# Side-chain edits in a minibinder against a DUF4411 family protein

The target was a DUF4411 family protein from Coriobacteriales.

Target sequence: MAPYPPYLIDSNAFIESKNRYYAFDICPGFWDFMVDDFNAERSLSIRHVYDELVVGGDDLSDWVKGNLERSSFKDSLGDAEVVKAYMKVAEYVRGDYKPNVASDFLAETVADPWLVAYAMAHGGCVVTQEAPKPSKKKASLVDVCDHFDVHHVNVIEFLRSEQARFVYSKNKAQS

Starting binder sequence: QEYSFELDGREYKAAWKEDDDGNRYLLIQRLDDDGNAVREYYIRIKSHNKDRKRPYFEFEEIDQ

Modelled complex:
Amino acid sequence: MAPYPPYLIDSNAFIESKNRYYAFDICPGFWDFMVDDFNAERSLSIRHVYDELVVGGDDLSDWVKGNLERSSFKDSLGDAEVVKAYMKVAEYVRGDYKPNVASDFLAETVADPWLVAYAMAHGGCVVTQEAPKPSKKKASLVDVCDHFDVHHVNVIEFLRSEQARFVYSKNKAQS
Amino acid sequence: QEYSFELDGREYKAAWKEDDDGNRYLLIQRLDDDGNAVREYYIRIKSHNKDRKRPYFEFEEIDQ
């Protein structure tokens, strides 16, 4: 059986990793791992995600521009198979959610339906920090993934699947 | 660039277009057996400064 499909990294996986878990100054190993994974083509993302990260204009934006190739963020609208899948996603969400919920999920600034569509067209496992929302008061990326049998993991599961390890190896401080 | 695809036994054509404000979008047309467009879909590329929460996948039937 082929190894696990490439990981498709959502915007919030980058943002929460930097802001909450693996700050650049605390865990540079995480960011080195991300570079390696992208360069090895085990991880990639889509142009919508790149645009969101770059527009932030912060240290994460600078890091992305300086360390990841723009070509690792795949174009969707020029790809017939992705557009085909997106049409299926959009029709499902419009039919299964209230109009305002569907409108929010399908809004121009939201990468989520395009990540699902990319995975449907080309395979891959979505990496996201989003939680299920079974009440359907909002459309959740992971619930839409589940509908289309698209694999998804959170960042911890992603790191485990890629066998990433980050260790502290300096002399420990004395009390 | 213009491209075509098949979905659920129906033929579609996708082409880049520009609205009156100069904003690009992808126009997708579902075609009948004679090659005439019978339904259109619109995917906007970027409009976050102008539209608040408008969806970027829209469609309408074309009367042929």
């Amino acid at each position: 059986m082929a190894p696990y499909p490439p990981y498709l990294i959502d915007s919030n996986a980058f943002i929460e990793s930097k802001n909450r878990y693996y700050a650049f100054d605390i865990c540079p190993g995480f960011w080195d791992f991300m570079v390696d994974d992208f360069n090895a083509e085990r991880s990639l993302s889509i142009r919508h995600v790149y645009d969101e990260l770059v527009v932030g204009g912060d240290d994460l934006s600078d890091w992305v521009k300086g360390n990841l190739e723009r070509s690792s963020f795949k174009d969707s609208l020029g790809d017939a198979e992705v557009v085909k899948a997106y049409m299926k996603v959009a029709e499902y969400v419009r039919g299964d959610y209230k109009p305002n919920v569907a409108s929010d999920f399908l809004a121009e600034t939201v990468a989520d339906p395009w990540l699902v569509a990319y995975a449907m067209a080309h395979g891959g496992c979505v990496v996201t920090q989003e939680a299920p929302k079974p009440s359907k008061k909002k459309a959740s990326l992971v619930d839409v993934c589940d509908h289309f049998d698209v694999h998804h993991v959170n960042v911890i599961e992603f790191l485990r699947s890629e066998q990433a390890r980050f260790v502290y190896s300096k002399n420990k401080a004395q009390s | 660039q213009e491209y075509s695809f098949e979905l659920d036994g129906r033929e579609y054509k996708a082409a880049w277009k520009e609205d009156d404000d100069g904003n690009r979008y992808l126009l997708i047309q579902r075609l009948d057996d004679d090659g005439n467009a019978v339904r259109e879909y619109y995917i906007r590329i970027k409009s976050h400064n102008k539209d608040r929460k408008r969806p970027y996948f829209e469609f309408e039937e074309i009367d042929q």

Nothing here was measured: all structures and binding effects are computational predictions.

## The sheet and loop around target Leu77 and Met87

The first step modified the binder through Y3L/R54K, and its predicted affinity fell sharply. Binder Tyr3, on the first strand, had hydrogen-bonded to the backbone of target Leu77 and rested against Gly78 and Ala80, while binder Arg54 only grazed the target. Leucine's side chain cannot form that bond, a plausible cost, but the variant had no reliable pose to inspect.

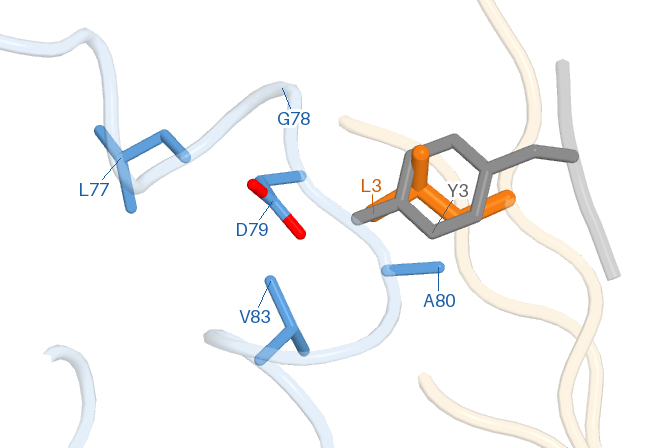
Y3L beside target Leu77, Gly78 and Ala80, with the old side chain gray, the new one orange and target residues blue. Dashes in these pictures mark polar contacts in a single prediction; the text goes by what most predictions agree on, which may be fewer bonds.

Given L26Y/S47N, the model expected much weaker binding. Binder Leu26 had sat against target Leu77, whereas binder Ser47, in a loop, hardly reached target Glu108. The larger tyrosine may have crowded a hydrophobic contact, though no dependable complex emerged to show it.

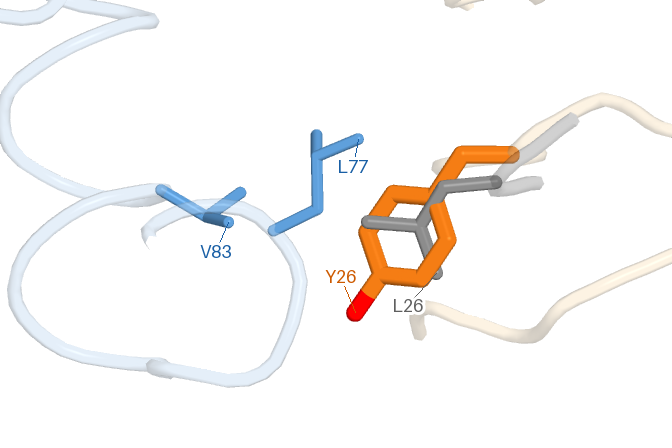
L26Y near target Leu77 and Val83.

For H48K/R54L/F57W, the prediction was that binding held, so the starting design remained the baseline. Like the phenylalanine before it, binder Trp57 covered target Tyr86, Met87 and Ala90, and it leaned on target Arg94 in place of a backbone hydrogen bond. Neither binder Lys48 nor Leu54 made a lasting contact.

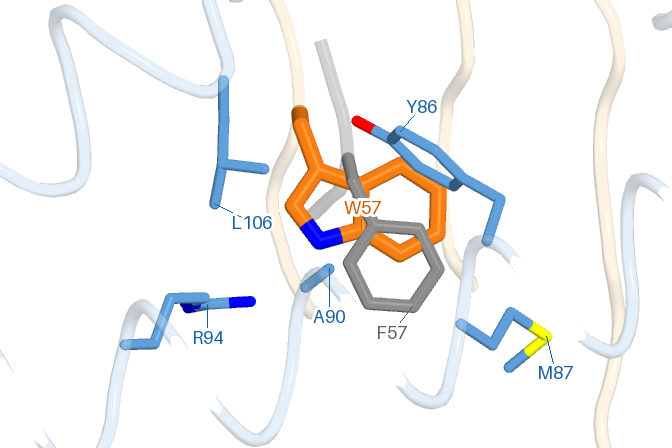
F57W among target Tyr86, Met87, Ala90 and Arg94.

The Y3I/F5L change seemed to hurt predicted binding badly. Binder Phe5 had lain along a target helix, touching Ala80, Val83, Lys84 and Met87. Both replacements were hydrophobic, yet the binder could not be placed with confidence, suggesting that this strand needed ring shape, the Tyr3 hydrogen bond or both.

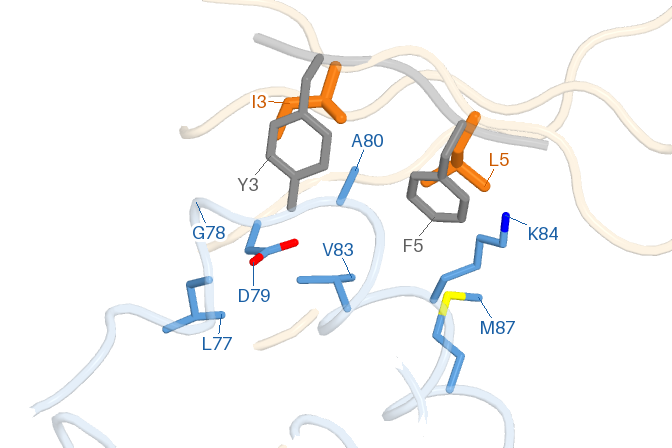
Y3I/F5L with target Leu77, Ala80, Val83, Lys84 and Met87.

With L7M/Y56G in the binder, its computed affinity rose greatly, and this became the baseline. Binder Leu7 had touched only target Lys88, but the longer, flexible methionine also reached Lys84 and Met87. Binder Gly56 gave up the tyrosine's packing against target Ala107 and Glu108 while keeping the backbone hydrogen bond to Leu106, and binder Arg54 gained a salt bridge to target Glu108. Removing the ring may have let the two loops settle together, although either edit could have supplied the gain.

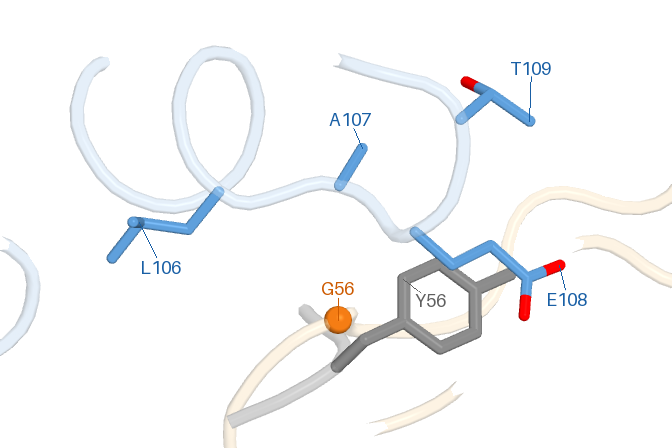
Y56G beside target Leu106, Ala107, Glu108 and Thr109.

## The hydrophobic face and its rim

Given E6Q, binding was expected to stay about the same, and the edit was not kept. Binder residue 6 hydrogen-bonded to target Lys84 through its backbone in both versions, which probably explains why losing the charge mattered little.

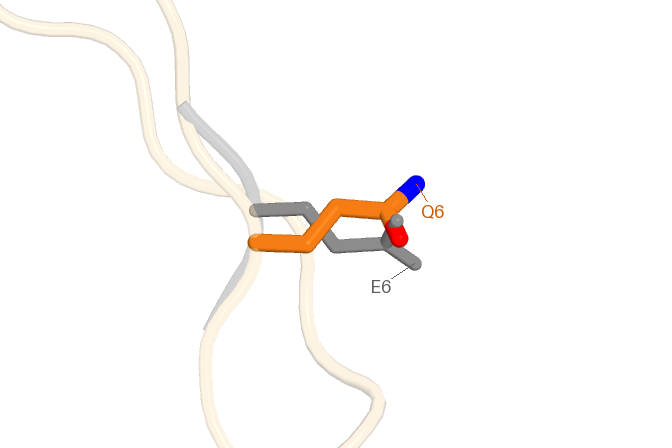
E6Q, with no target residue near enough to draw.

The next step was Y41A, and its predicted consequence was weaker binding. Binder Tyr41, on the fourth strand, had pressed against target Met87, which alanine no longer reached. Binder Phe59 picked up a contact with that methionine, but apparently could not make up for the missing ring.

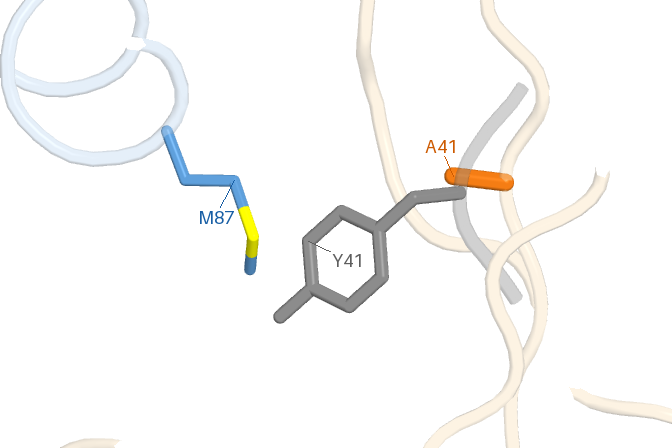
Y41A next to target Met87.

The I28Y/I45R/G56W change appeared to do severe damage to modelled binding, leaving no trustworthy pose. Binder Ile28 had touched target Met87, binder Ile45 had touched target Leu77, and binder Gly56 had bonded to the backbone of target Leu106. Added bulk or a charge on the hydrophobic face could each have been responsible.

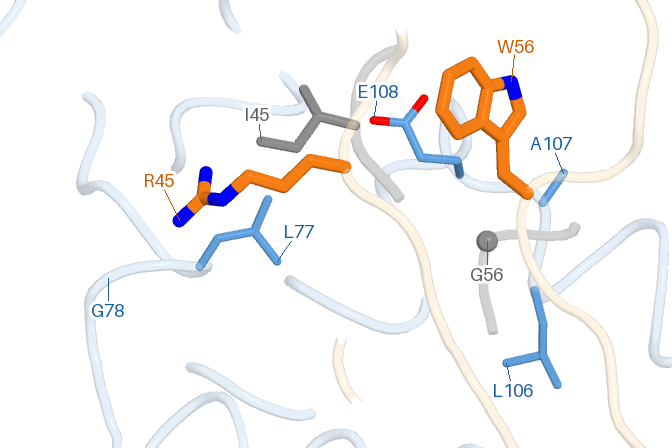
G56W and I45R with target Leu77, Leu106, Ala107 and Glu108.

When the binder was altered through Y12V/I43R, its predicted affinity dropped steeply. Binder Ile43 had nestled among target Leu77, Tyr86 and Trp114, where burying arginine would probably be costly. Shortening binder Tyr12 may also have uncovered target Met87. The variant's placement was too uncertain to check either idea.

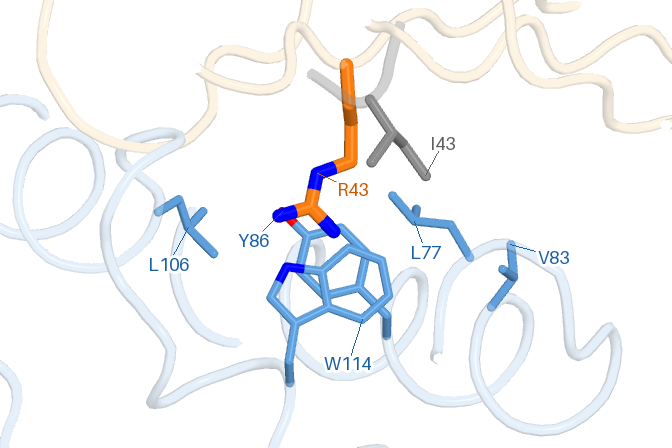
I43R among target Leu77, Tyr86 and Trp114.

Given F5N/R52K, the model anticipated greatly diminished binding and found no convincing pose. The swap at binder position 52 was conservative and barely involved the target. The likelier cause was replacing binder Phe5 with a small polar amide, a poor partner for target Ala80, Val83 and Met87.

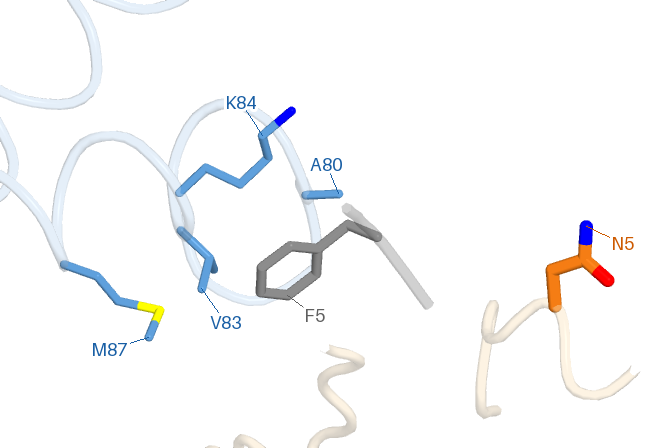
F5N against target Ala80, Val83, Lys84 and Met87.

## The target's Glu108 loop and the Lys84 to Arg94 helix

For K53A/F57P, the computed result was far weaker binding. Binder Phe57 had spanned target Tyr86, Met87, Ala90 and Arg94; proline touched Glu108 instead, and the binder shifted. Its backbone bonds to target Leu106 and Glu108 disappeared, as did the salt bridge, and binder Ala53 lost the lysine's contact with target Ala107. Proline lacks both an aromatic ring and a backbone NH, so it may have disturbed the packing and the strand together.

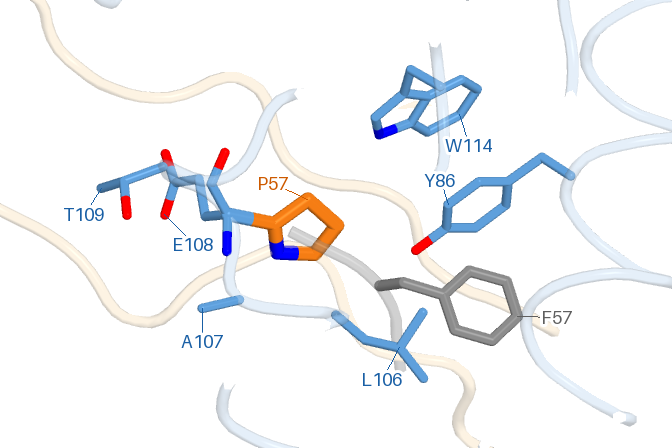
F57P with target Tyr86, Leu106, Glu108 and Trp114.

The E6N change seemed to do nothing to predicted binding, and the baseline stood. Binder Asn6 kept the backbone hydrogen bond to target Lys84, again suggesting that this side chain contributed little.

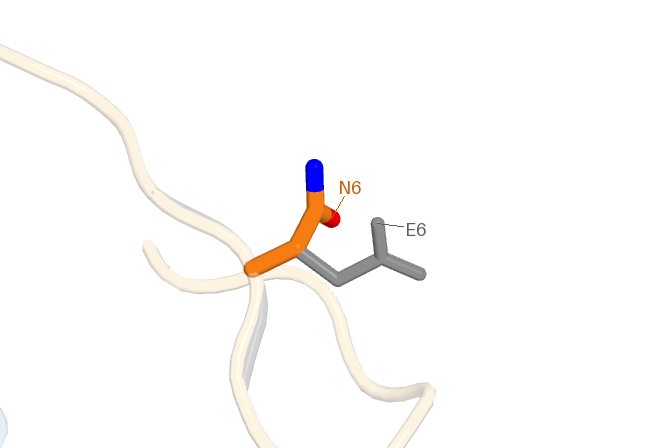
E6N, with no target residue within drawing range.

Editing the binder through K53V raised its predicted affinity, giving a new baseline. Binder Lys53 had rested on target Ala107, while valine lay against Thr109, which binder Lys46 stopped touching. Binder Arg54 added a backbone hydrogen bond to target Glu108, and binder Phe57 reached target Glu91. The compact, branched valine may have suited the threonine's methyl group and steadied the loop.

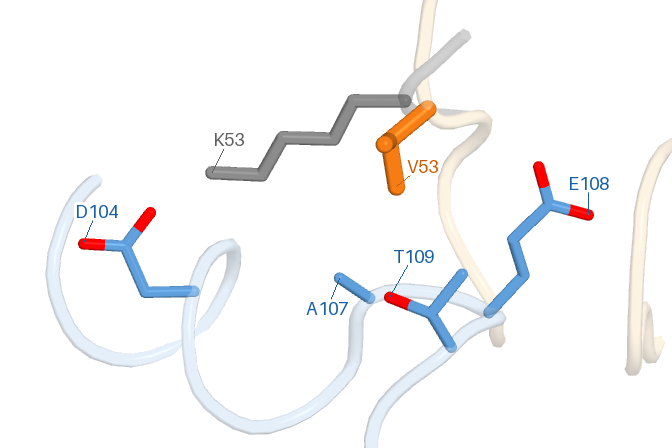
K53V near target Ala107, Glu108 and Thr109.

Given K46Q/R54K/F59Y, the model expected improved binding, and all three edits were carried forward. Binder Lys46 had only brushed the target, but Gln46 packed against target Glu108 and paired with its backbone. Binder Lys54 kept the backbone bonds to that glutamate without the salt bridge, which was apparently dispensable. Binder Tyr59 lay on target Arg94 as phenylalanine had, and binder Ser47 gained a contact with target Asp51. No single edit could be credited.

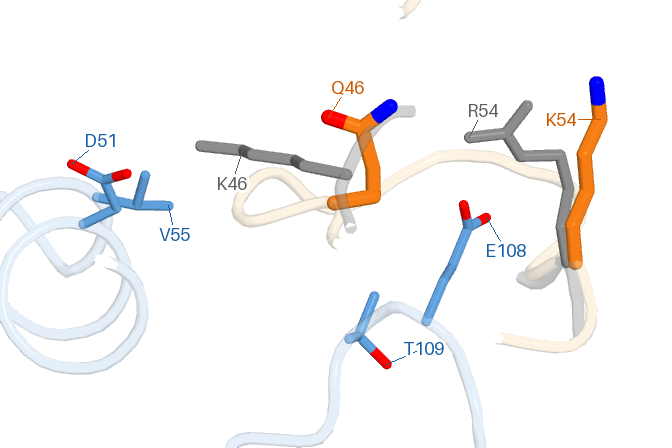
R54K and K46Q with target Asp51, Val55, Glu108 and Thr109.

The step that introduced W16R/R44Y/F57Y was predicted to weaken binding. Binder Tyr57 added a hydrogen bond to target Glu91, and binder Tyr44 settled against target Glu108. However, binder Arg16 traded tryptophan's packing on target Leu77 for a salt bridge to Asp75. Binder Leu26 also lost target Leu77, and binder Ile45 lost target His48 and Trp114. The new contacts probably did not repay the loosened hydrophobic cluster.

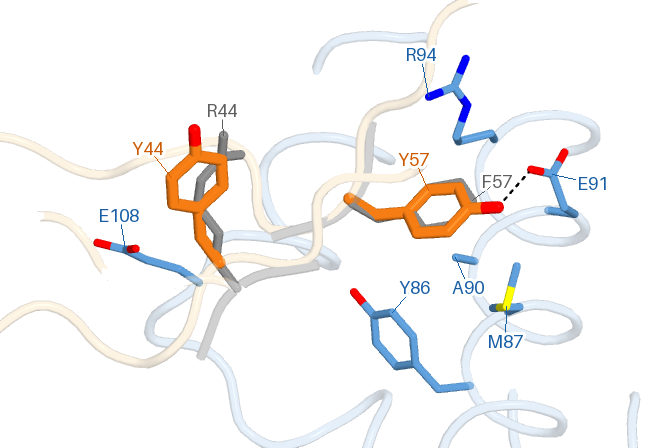
F57Y and R44Y with target Tyr86, Glu91, Arg94 and Glu108.

The Y3I/Q46F/F57W change looked very harmful to computed binding, and no credible complex formed. Tryptophan had been tolerated at binder position 57 earlier, so suspicion fell more on losing binder Tyr3 and its bond to target Leu77, or on putting phenylalanine where binder Gln46 had met target Glu108.

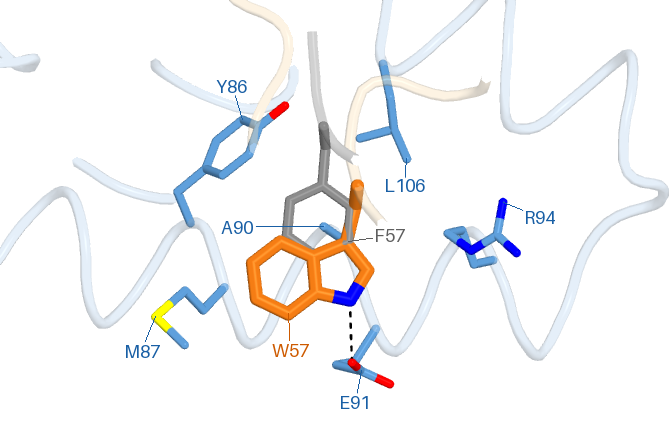
F57W beside target Tyr86, Met87, Ala90, Glu91 and Arg94.

With the binder modified through K17R/F57Y, its predicted affinity rose, and both edits were kept. Binder residue 17 had no stable target contact before or after. Binder Tyr57 retained the ring's packing and hydrogen-bonded to target Glu91, while binder Tyr3 and Phe5 gained contacts around target Gly78, Ala80 and Val83. The new hydroxyl was the likelier contributor, which also pointed to W16R or R44Y as the source of the earlier loss.

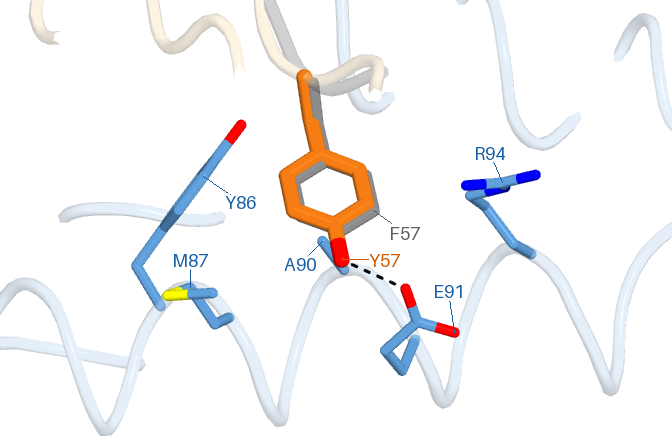
F57Y among target Tyr86, Met87, Ala90, Glu91 and Arg94.

## The interface as a whole

That step produced the best design, which carried L7M/K17R/K46Q/K53V/R54K/Y56G/F57Y/F59Y and was predicted to bind far better than the start, with a confidently modelled interface.

Final binder sequence: QEYSFEMDGREYKAAWREDDDGNRYLLIQRLDDDGNAVREYYIRIQSHNKDRVKPGYEYEEIDQ

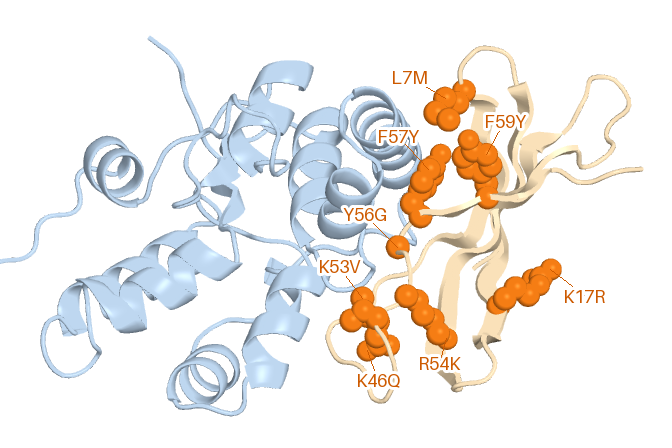
The final complex, with the target pale blue, the binder pale orange and side chains that differ from the start as orange spheres.

The predictions favored a broad hydrophobic face over the target's Leu77 and Met87. On the binder, that meant Trp16, Leu26, Ile43 and Ile45 around the leucine, and Phe5, Met7, Tyr12 and Tyr41 around the methionine, with Tyr3 bonding to the target backbone. Of these, only Tyr41 was tested alone. Binder position 57 suited an aromatic ring, preferably a tyrosine able to reach target Glu91.

Along target Leu106 to Thr109, the predictions favored backbone hydrogen bonds from binder Gln46, Lys54 and Gly56, with a compact valine at 53, while binder position 6 accepted each polar side chain tried. They argued against removing the rings at binder positions 3, 5 and 41, putting arginine at 16, 43 or 45, adding bulk at 26 or 56, and placing proline at 57, though most of those warnings came from combined edits.